# Designing a minibinder against a flavodoxin-like protein

The target is a flavodoxin-like domain-containing protein from Actinomycetota. The binding site takes in a helix, the neighbouring strand at the edge of a beta sheet, and nearby loops.

Target sequence: MINVAVIYYSETGSIKGLAAAAAEGATTAGADVRLLSAEDASNDDMEWADVVLFGTPSHYGTIAAGLKTYIDSTGDLWRAGKLAGKVYGAFVSSASTHGGQETTLTNFTTIFTHWGGIIVPPGFTAPVPLVEQMQSGNPHGAGHVAGFGNPPTEFALDAARHQALRAVKVAARLTFDATSAQ

Starting binder, 64 residues: MSEKDRELYESLSPNDKALFDRFVRRAKKAGVPEELAIRNASKHLKFLLSNPGESVTFHTSKDD

Predicted structure:
């Protein structure tokens, strides 16, 4: 059994939709899922998870303050070595096409690197034509350009589902190998 | 299907019913027991209809 925490920050509901799709994708892969707002998430949820997926709007090209507050609260877990070896990924929204989705997602990889995490982005690996993924997708993490509150497209929702499913499958392989090594 | 899950389903718009049905179908294809697939679909739709900042847990086996 793989445990997944989907931890999101959403003011207008765009990330809420992507987070629900990520939870669906993880559930489809057979995981138990805690779908948590950043306000509700605890360090116990982080410790419980084999996979942690973070969702944020891009605020000036970076992680929204509400989610970063949660992330900064995990210092005791980091010092205890309890964040290492987990699978991590992130998904994002922005108001504009060039609203900093890549910079926000790349910032997460620096965080995950400090934790000693295993980073699993979606890449261009969904079961849809490659050209469509290149035109509309984001290999760093599922993304949605919301404008002034437009809901996620079906393509963005499918990308979040796929990203979560892929993360669970990778974690399952790592959990099996770790059990075998010990 | 629980009475609460049926009441939720019957209250959904046609588009939301389609989302519910798709969720159940996908979960069952992945081997999730039908009872859990329906319960998780109800939680999924409730989450989408709720205020921002909600939290919810999905289970894929009956082991607690």
């Amino acid at each position: 059994m793989i445990n997944v925490a989907v931890i999101y920050y959403s003011e207008t509901g765009s990330i809420k939709g992507l987070a629900a799709a990520a939870a669906e994708g993880a559930t489809t892969a057979g995981a138990d899922v805690r779908l948590l707002s950043a306000e509700d998430a605890s360090n116990d949820d982080m410790e419980w998870a084999d996979v942690v997926l973070f969702g944020t709007p891009s605020h000036y090209g970076t992680i929204a303050a509400g989610l970063k507050t949660y992330i900064d609260s995990t210092g005791d877990l980091w010092r205890a070595g309890k964040l290492a070896g987990k699978v991590y990924g992130a998904f994002v929204s922005s108001a504009s096409t060039h609203g900093g989705q890549e910079t926000t997602l790349t910032n997460f990889t620096t965080i995950f690197t400090h934790w000693g995490g295993i980073i699993v982005p979606p890449g261009f690996t969904a079961p849809v034509p490659l050209v469509e993924q290149m035109q509309s997708g984001n290999p760093h993490g599922a993304g949605h350009v919301a404008g002034f509150g437009n809901p996620p497209t079906e393509f963005a929702l499918d990308a979040a589902r796929h990203q979560a499913l892929r993360a669970v499958k990778v974690a399952a392989r790592l959990t099996f190998d770790a059990t075998s090594a010990q | 299907m629980s009475e609460k899950d049926r009441e939720l389903y019957e209250s959904l718009s046609p588009n939301d019913k389609a989302l519910f049905d798709r969720f159940v179908r996908r979960a069952k294809k992945a081997g999730v027991p039908e009872e859990l697939a329906i319960r998780n679909a109800s939680k999924h739709l409730k989450f989408l209809l709720s205020n921002p900042g909600e939290s919810v847990t999905f289970h894929t086996s009956k082991d607690d």

The binder lays its second and third helices against the target helix spanning Lys16 to Thr28, and pairs a short strand with the target strand around Val33 and Leu35. Each variant makes one substitution in the working design, the best so far, and is compared with it. All structures and effects here are a model's predictions, and none has been checked by experiment.

## The binder strand and its tail

Problem: Binder Thr57, in the strand, grazes target Val33 and Arg34. What does Thr57Asp do?

Solution: It is predicted to destabilize the complex severely, and the model finds no reliable binding arrangement. Beta-branched threonine suits strands and aspartate does not, so the pairing may suffer despite the nearby positive charge. Thr57 stays.

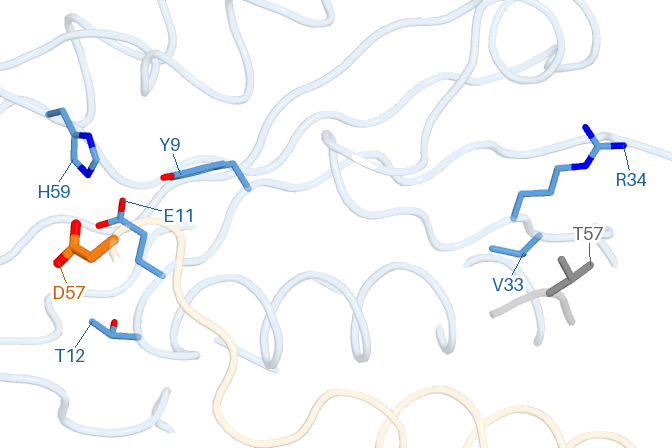
Thr57Asp laid onto the earlier pose, with the old side chain gray, the new one orange, and target residues including Val33 and Arg34 blue. These views use one predicted model apiece and draw its polar contacts as dashes; only those that persist from model to model count as bonds in the text.

Problem: In the binder's tail, Ser61 lightly brushes target Met1 and Asp32. How does Ser61Asn fare?

Solution: The substitution is predicted to be neutral. Asn61 rests against target Met1, while binder Thr60 loses a hydrogen bond to target Asp32. Gain and loss may cancel, and the working design keeps serine.

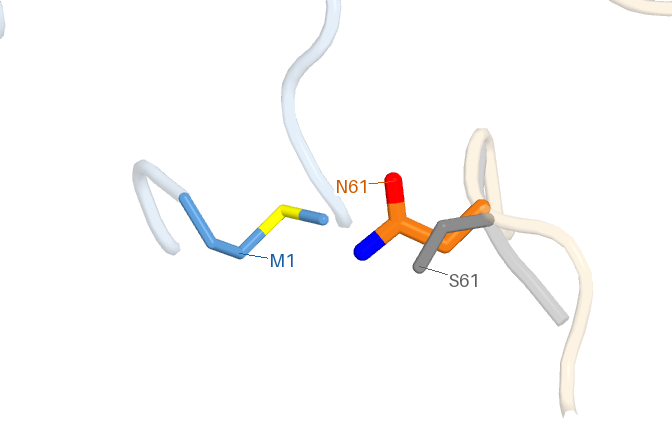
Ser61Asn beside target Met1.

## The helical face

Problem: Binder Phe47, in the third helix, nestles among target Tyr8, Lys16, Ala20 and Leu35, and its backbone hydrogen-bonds to Lys16. What follows from Phe47Tyr?

Solution: By the model, this variant is far less likely to bind, and its placement becomes uncertain. Tyrosine adds only a hydroxyl, but that group needs room and a polar partner, which this largely hydrophobic patch may not offer. Phe47 is retained.

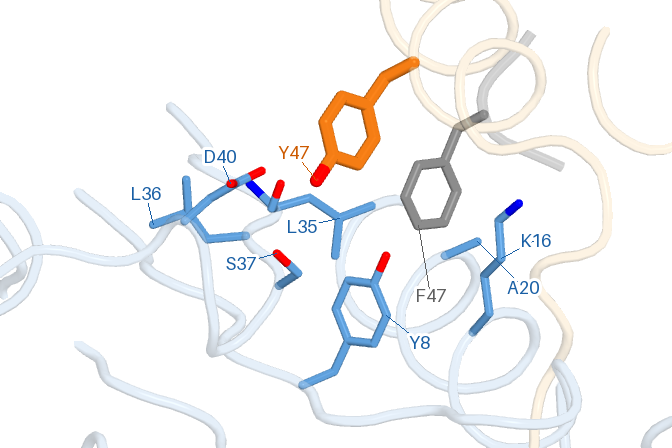
Phe47Tyr laid onto the earlier pose, among target residues including Tyr8, Lys16, Ala20 and Leu35.

Problem: Binder Ala30, in the second helix, sits against target Thr28. What is the effect of Ala30Leu?

Solution: Predicted affinity is lower, and no dependable pose emerges. The helices may approach too closely here to admit leucine, so alanine remains.

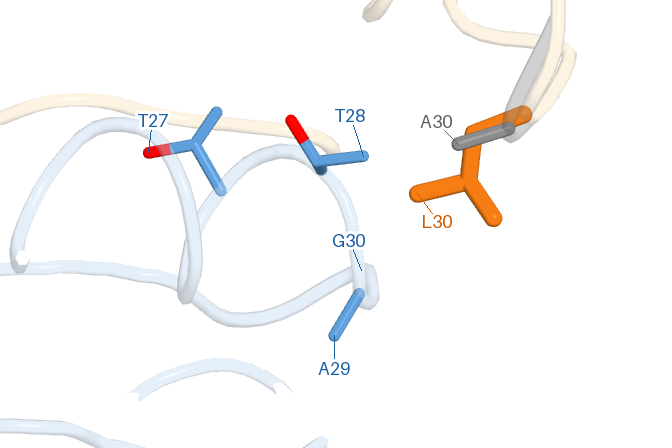
Ala30Leu near target Thr27, Thr28, Ala29 and Gly30.

Problem: On the same binder helix, Phe23 leans on target Glu24. What happens with Phe23Ile?

Solution: This is predicted to boost binding greatly, and the variant becomes the working design. Ile23 still meets target Glu24, while binder Arg22 no longer lies close to the like-charged target Arg161. A compact aliphatic side chain may let the helix settle better and ease that repulsion, though the contacts hardly explain so large a gain.

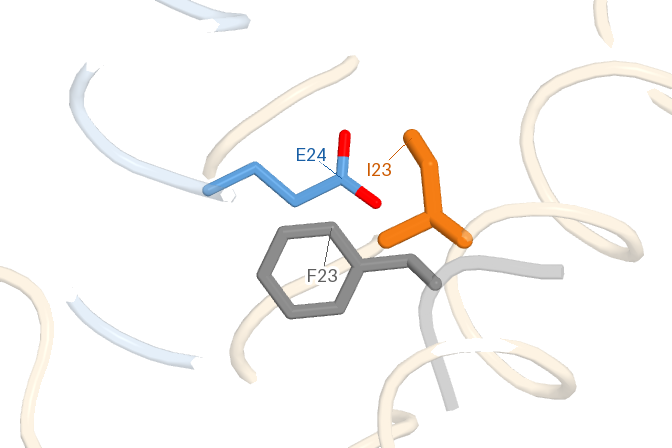
Phe23Ile against target Glu24.

## The loop after the third helix

Problem: Binder Pro52 makes glancing contact with target Ser10, Glu11 and Lys16. What does Pro52Glu bring?

Solution: Predicted affinity is essentially unchanged. Glu52 only skims target Lys16; binder Ser50 and Asn51 each lose a hydrogen bond to that lysine, and binder Gly53 loses one to target Ser37. Attraction between opposite charges might offset these losses. The substitution is not carried forward.

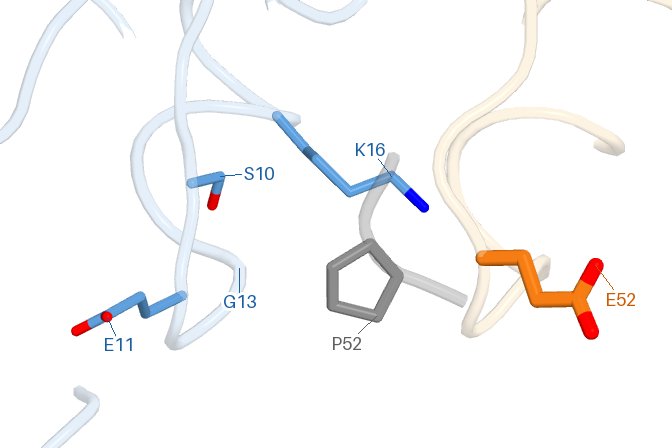
Pro52Glu near target Ser10, Glu11, Gly13 and Lys16.

Problem: Binder Asn51 hydrogen-bonds through its backbone to target Lys16. How does the complex respond to Asn51Asp?

Solution: The model treats it as neutral. Asp51 keeps the same bond, which plausibly depends little on the side chain, and forms no salt bridge. Asn51 stays.

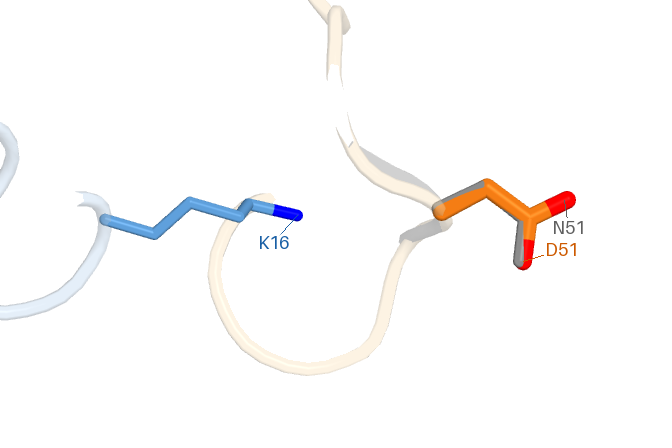
Asn51Asp beside target Lys16.

## The third helix and the end of the strand

Problem: Binder Phe47 still sets its ring among target Tyr8, Lys16, Ala20 and Leu35. What does Phe47Met do?

Solution: It is predicted to diminish binding. The binder adopts a different pose, with Met47 against target Val33, Arg34 and Leu35. Together with the tyrosine result, this suggests that the original patch selects for a flat, wholly nonpolar ring. Phenylalanine is kept.

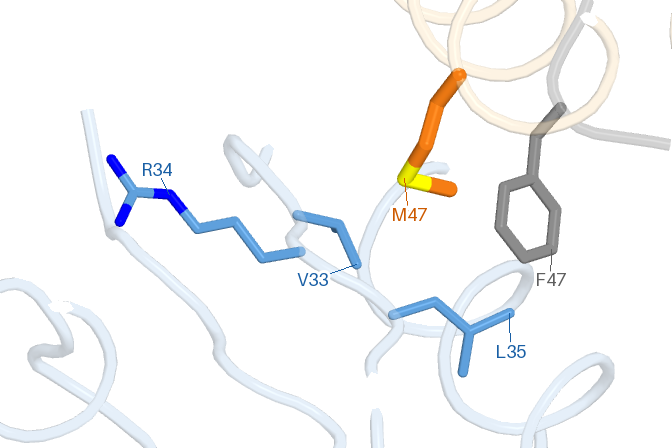
Phe47Met, with the old binder laid onto the new pose, beside target Val33, Arg34 and Leu35.

Problem: Just past the binder strand, His59 has only faint contact with target Thr27 and Asp32. What comes of His59Met?

Solution: The substitution is predicted to be strongly deleterious, leaving the model unsure where the binder sits. Such light contacts do not explain the result; histidine may help shape the binder itself. It stays in place.

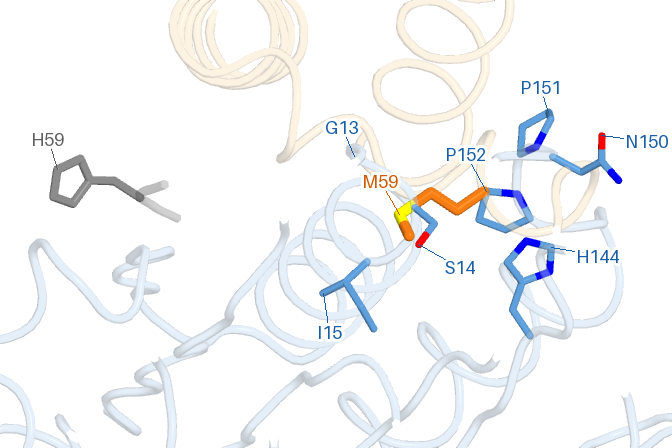
His59Met laid onto the earlier pose, with target residues including Gly13, Ser14, Ile15 and His144.

Problem: In the working design, His44 of the binder's third helix lies against target Ala20 and Glu24. How does His44Ile compare?

Solution: It is predicted to stabilize the complex and is carried forward. Ile44 contacts target Glu24, and the pose shifts. Binder Asn40 now meets target Thr27, binder His59 meets target Arg34, and binder Phe58 pairs its backbone with target Leu35. Meanwhile, binder Asn51, Gly53 and Glu54 lose backbone hydrogen bonds to target Lys16, Ser37 and Tyr8, respectively. Isoleucine may fit well against the glutamate's hydrocarbon stem, although the rearrangement makes the cause hard to isolate.

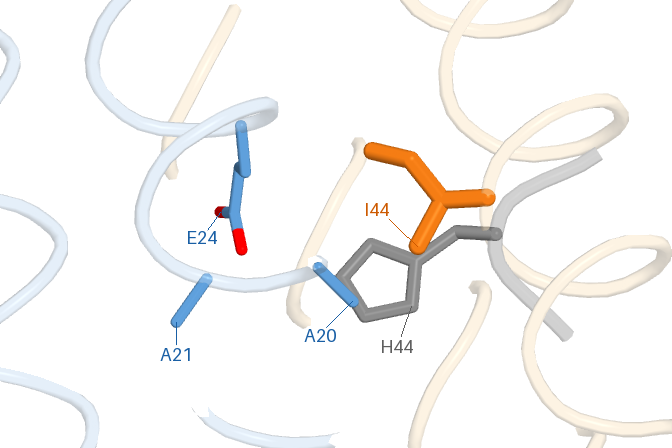
His44Ile near target Ala20, Ala21 and Glu24.

## The loop and the paired strands

Problem: With Ile44 in place, binder Pro52 has no persistent contact with the target. What does Pro52Glu do in this setting?

Solution: Here it is predicted to be beneficial, and it joins the working design. Glu52 only brushes target Lys16, but the pose shifts again. The original strand pairing returns, binder Val56 with target Leu35 and binder Phe58 with target Val33, and Phe58 also reaches target Thr27. The contacts that binder Asn40, Phe58 and His59 gained with His44Ile disappear. Removing proline may free the loop to align the strand. Since the same substitution was neutral before, its value appears to depend on the surrounding design.

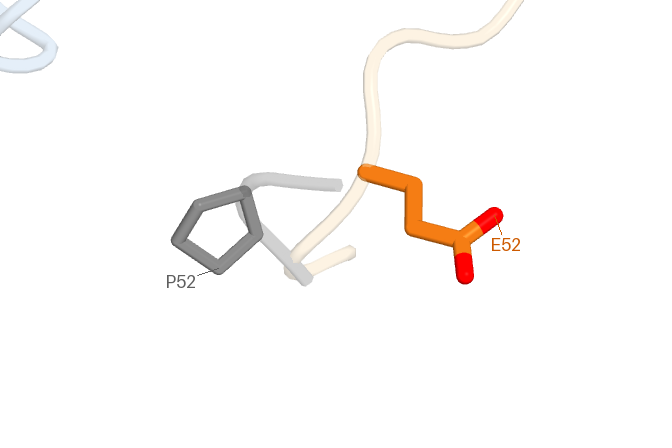
Pro52Glu, with no target residue close enough to be drawn.

Problem: Binder Phe58 covers target Ala23, Thr27, Val33 and Leu35 while pairing its backbone with Val33. What changes with Phe58Leu?

Solution: Predicted affinity stays about level. Leu58 keeps the pairing and these contacts, except for Leu35, which binder Val56 now touches. Binder Ala30 meets target Thr28, binder Thr60 trades target Met1 and Ala31 for Thr27, and binder Ser55 loses its hydrogen bond to target Asp40. This groove seems to accept either hydrophobic side chain as the neighbours adjust. The working design retains Phe58.

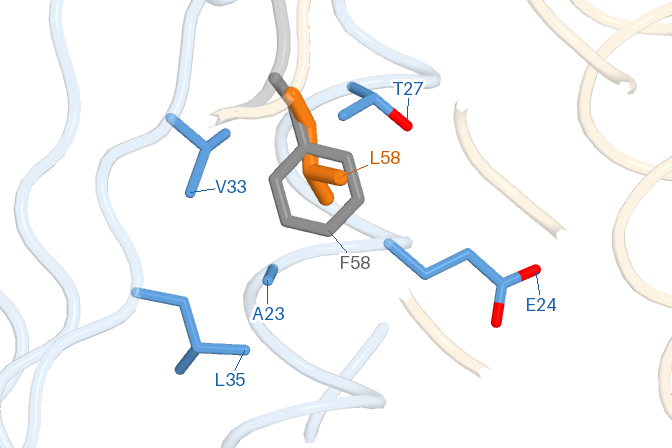
Phe58Leu among target Ala23, Glu24, Thr27, Val33 and Leu35.

Problem: Binder Glu54, in the loop, lies at the fringe of target Tyr8, Leu35, Ser37 and Asp40. What is the outcome of Glu54Trp?

Solution: Predicted affinity falls sharply. The binder takes a different pose, with Trp54 against target Gly13 and Lys16. A bulky ring may be hard to accommodate in the original arrangement, and Glu54 stays.

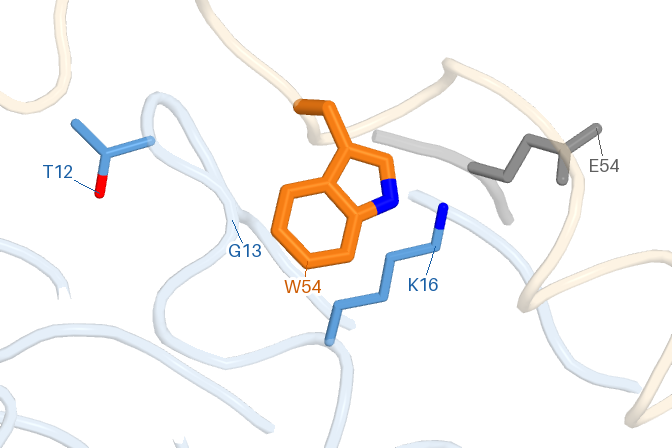
Glu54Trp, with the old binder laid onto the new pose, near target Thr12, Gly13 and Lys16.

Problem: At the same lightly contacting binder position, what does Glu54Phe do?

Solution: The variant is less likely to bind, by the model, though the penalty is smaller than for tryptophan. The pose again differs, and Phe54 also lands on target Gly13 and Lys16. Both aromatics apparently favor a poorer arrangement, so glutamate is kept.

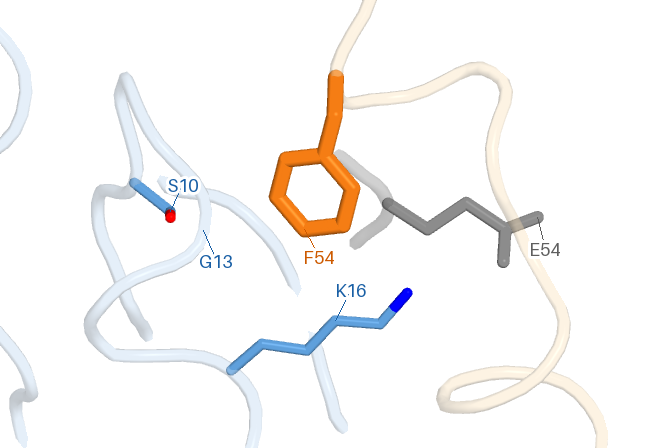
Glu54Phe, with the old binder laid onto the new pose, near target Ser10, Gly13 and Lys16.

Problem: Glu54Asp shortens that binder side chain while preserving its charge. How does it fare?

Solution: It is predicted to make little difference. Asp54 keeps the same faint contacts with target Tyr8, Leu35, Ser37 and Asp40, suggesting that either acidic side chain suits this position. The working design is unchanged.

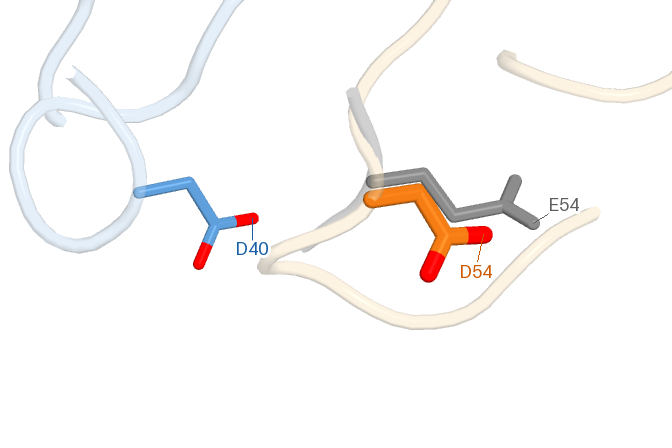
Glu54Asp near target Asp40.

## The whole interface

The best design carries Phe23Ile, His44Ile and Pro52Glu. Its predicted affinity is far higher than the starting design's, and the model is confident about its interface.

Final binder: MSEKDRELYESLSPNDKALFDRIVRRAKKAGVPEELAIRNASKILKFLLSNEGESVTFHTSKDD

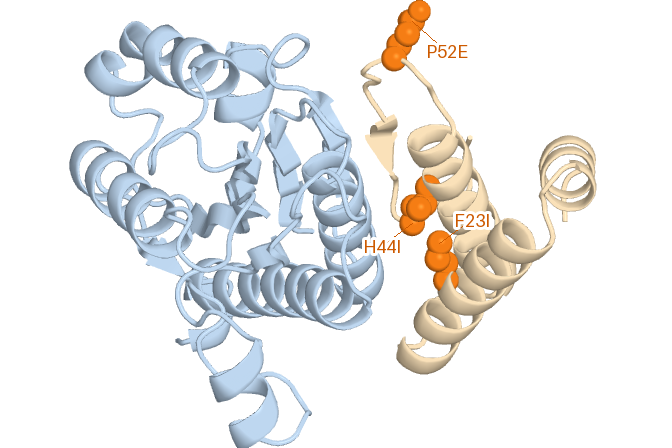
The final complex, with the target pale blue, the binder pale orange, and side chains that differ from the start as orange spheres.

The predictions favor hydrophobic anchors beside a well-aligned strand. Binder position 47 needs phenylalanine, among the residues tried, to fit against target Tyr8, Lys16, Ala20 and Leu35, with binder Leu48 also covering Ala20. Binder position 58 accepts phenylalanine or leucine. Isoleucines are favored at binder positions 23 and 44, both against target Glu24, which also forms a salt bridge with binder Arg26.

Backbone pairing of binder Val56 and Phe58 with target Leu35 and Val33 holds the modelled strand, flanked by hydrogen bonds from binder Ser55 to target Asp40 and from binder Thr60 to target Asp32. In the binder loop, the model favors Glu52 once Ile44 is present, and either acidic residue at 54. It disfavors leucine in place of Ala30, aromatics in place of Glu54, aspartate in place of Thr57 and methionine in place of His59, so even a lightly contacting binder residue should not be assumed free to change.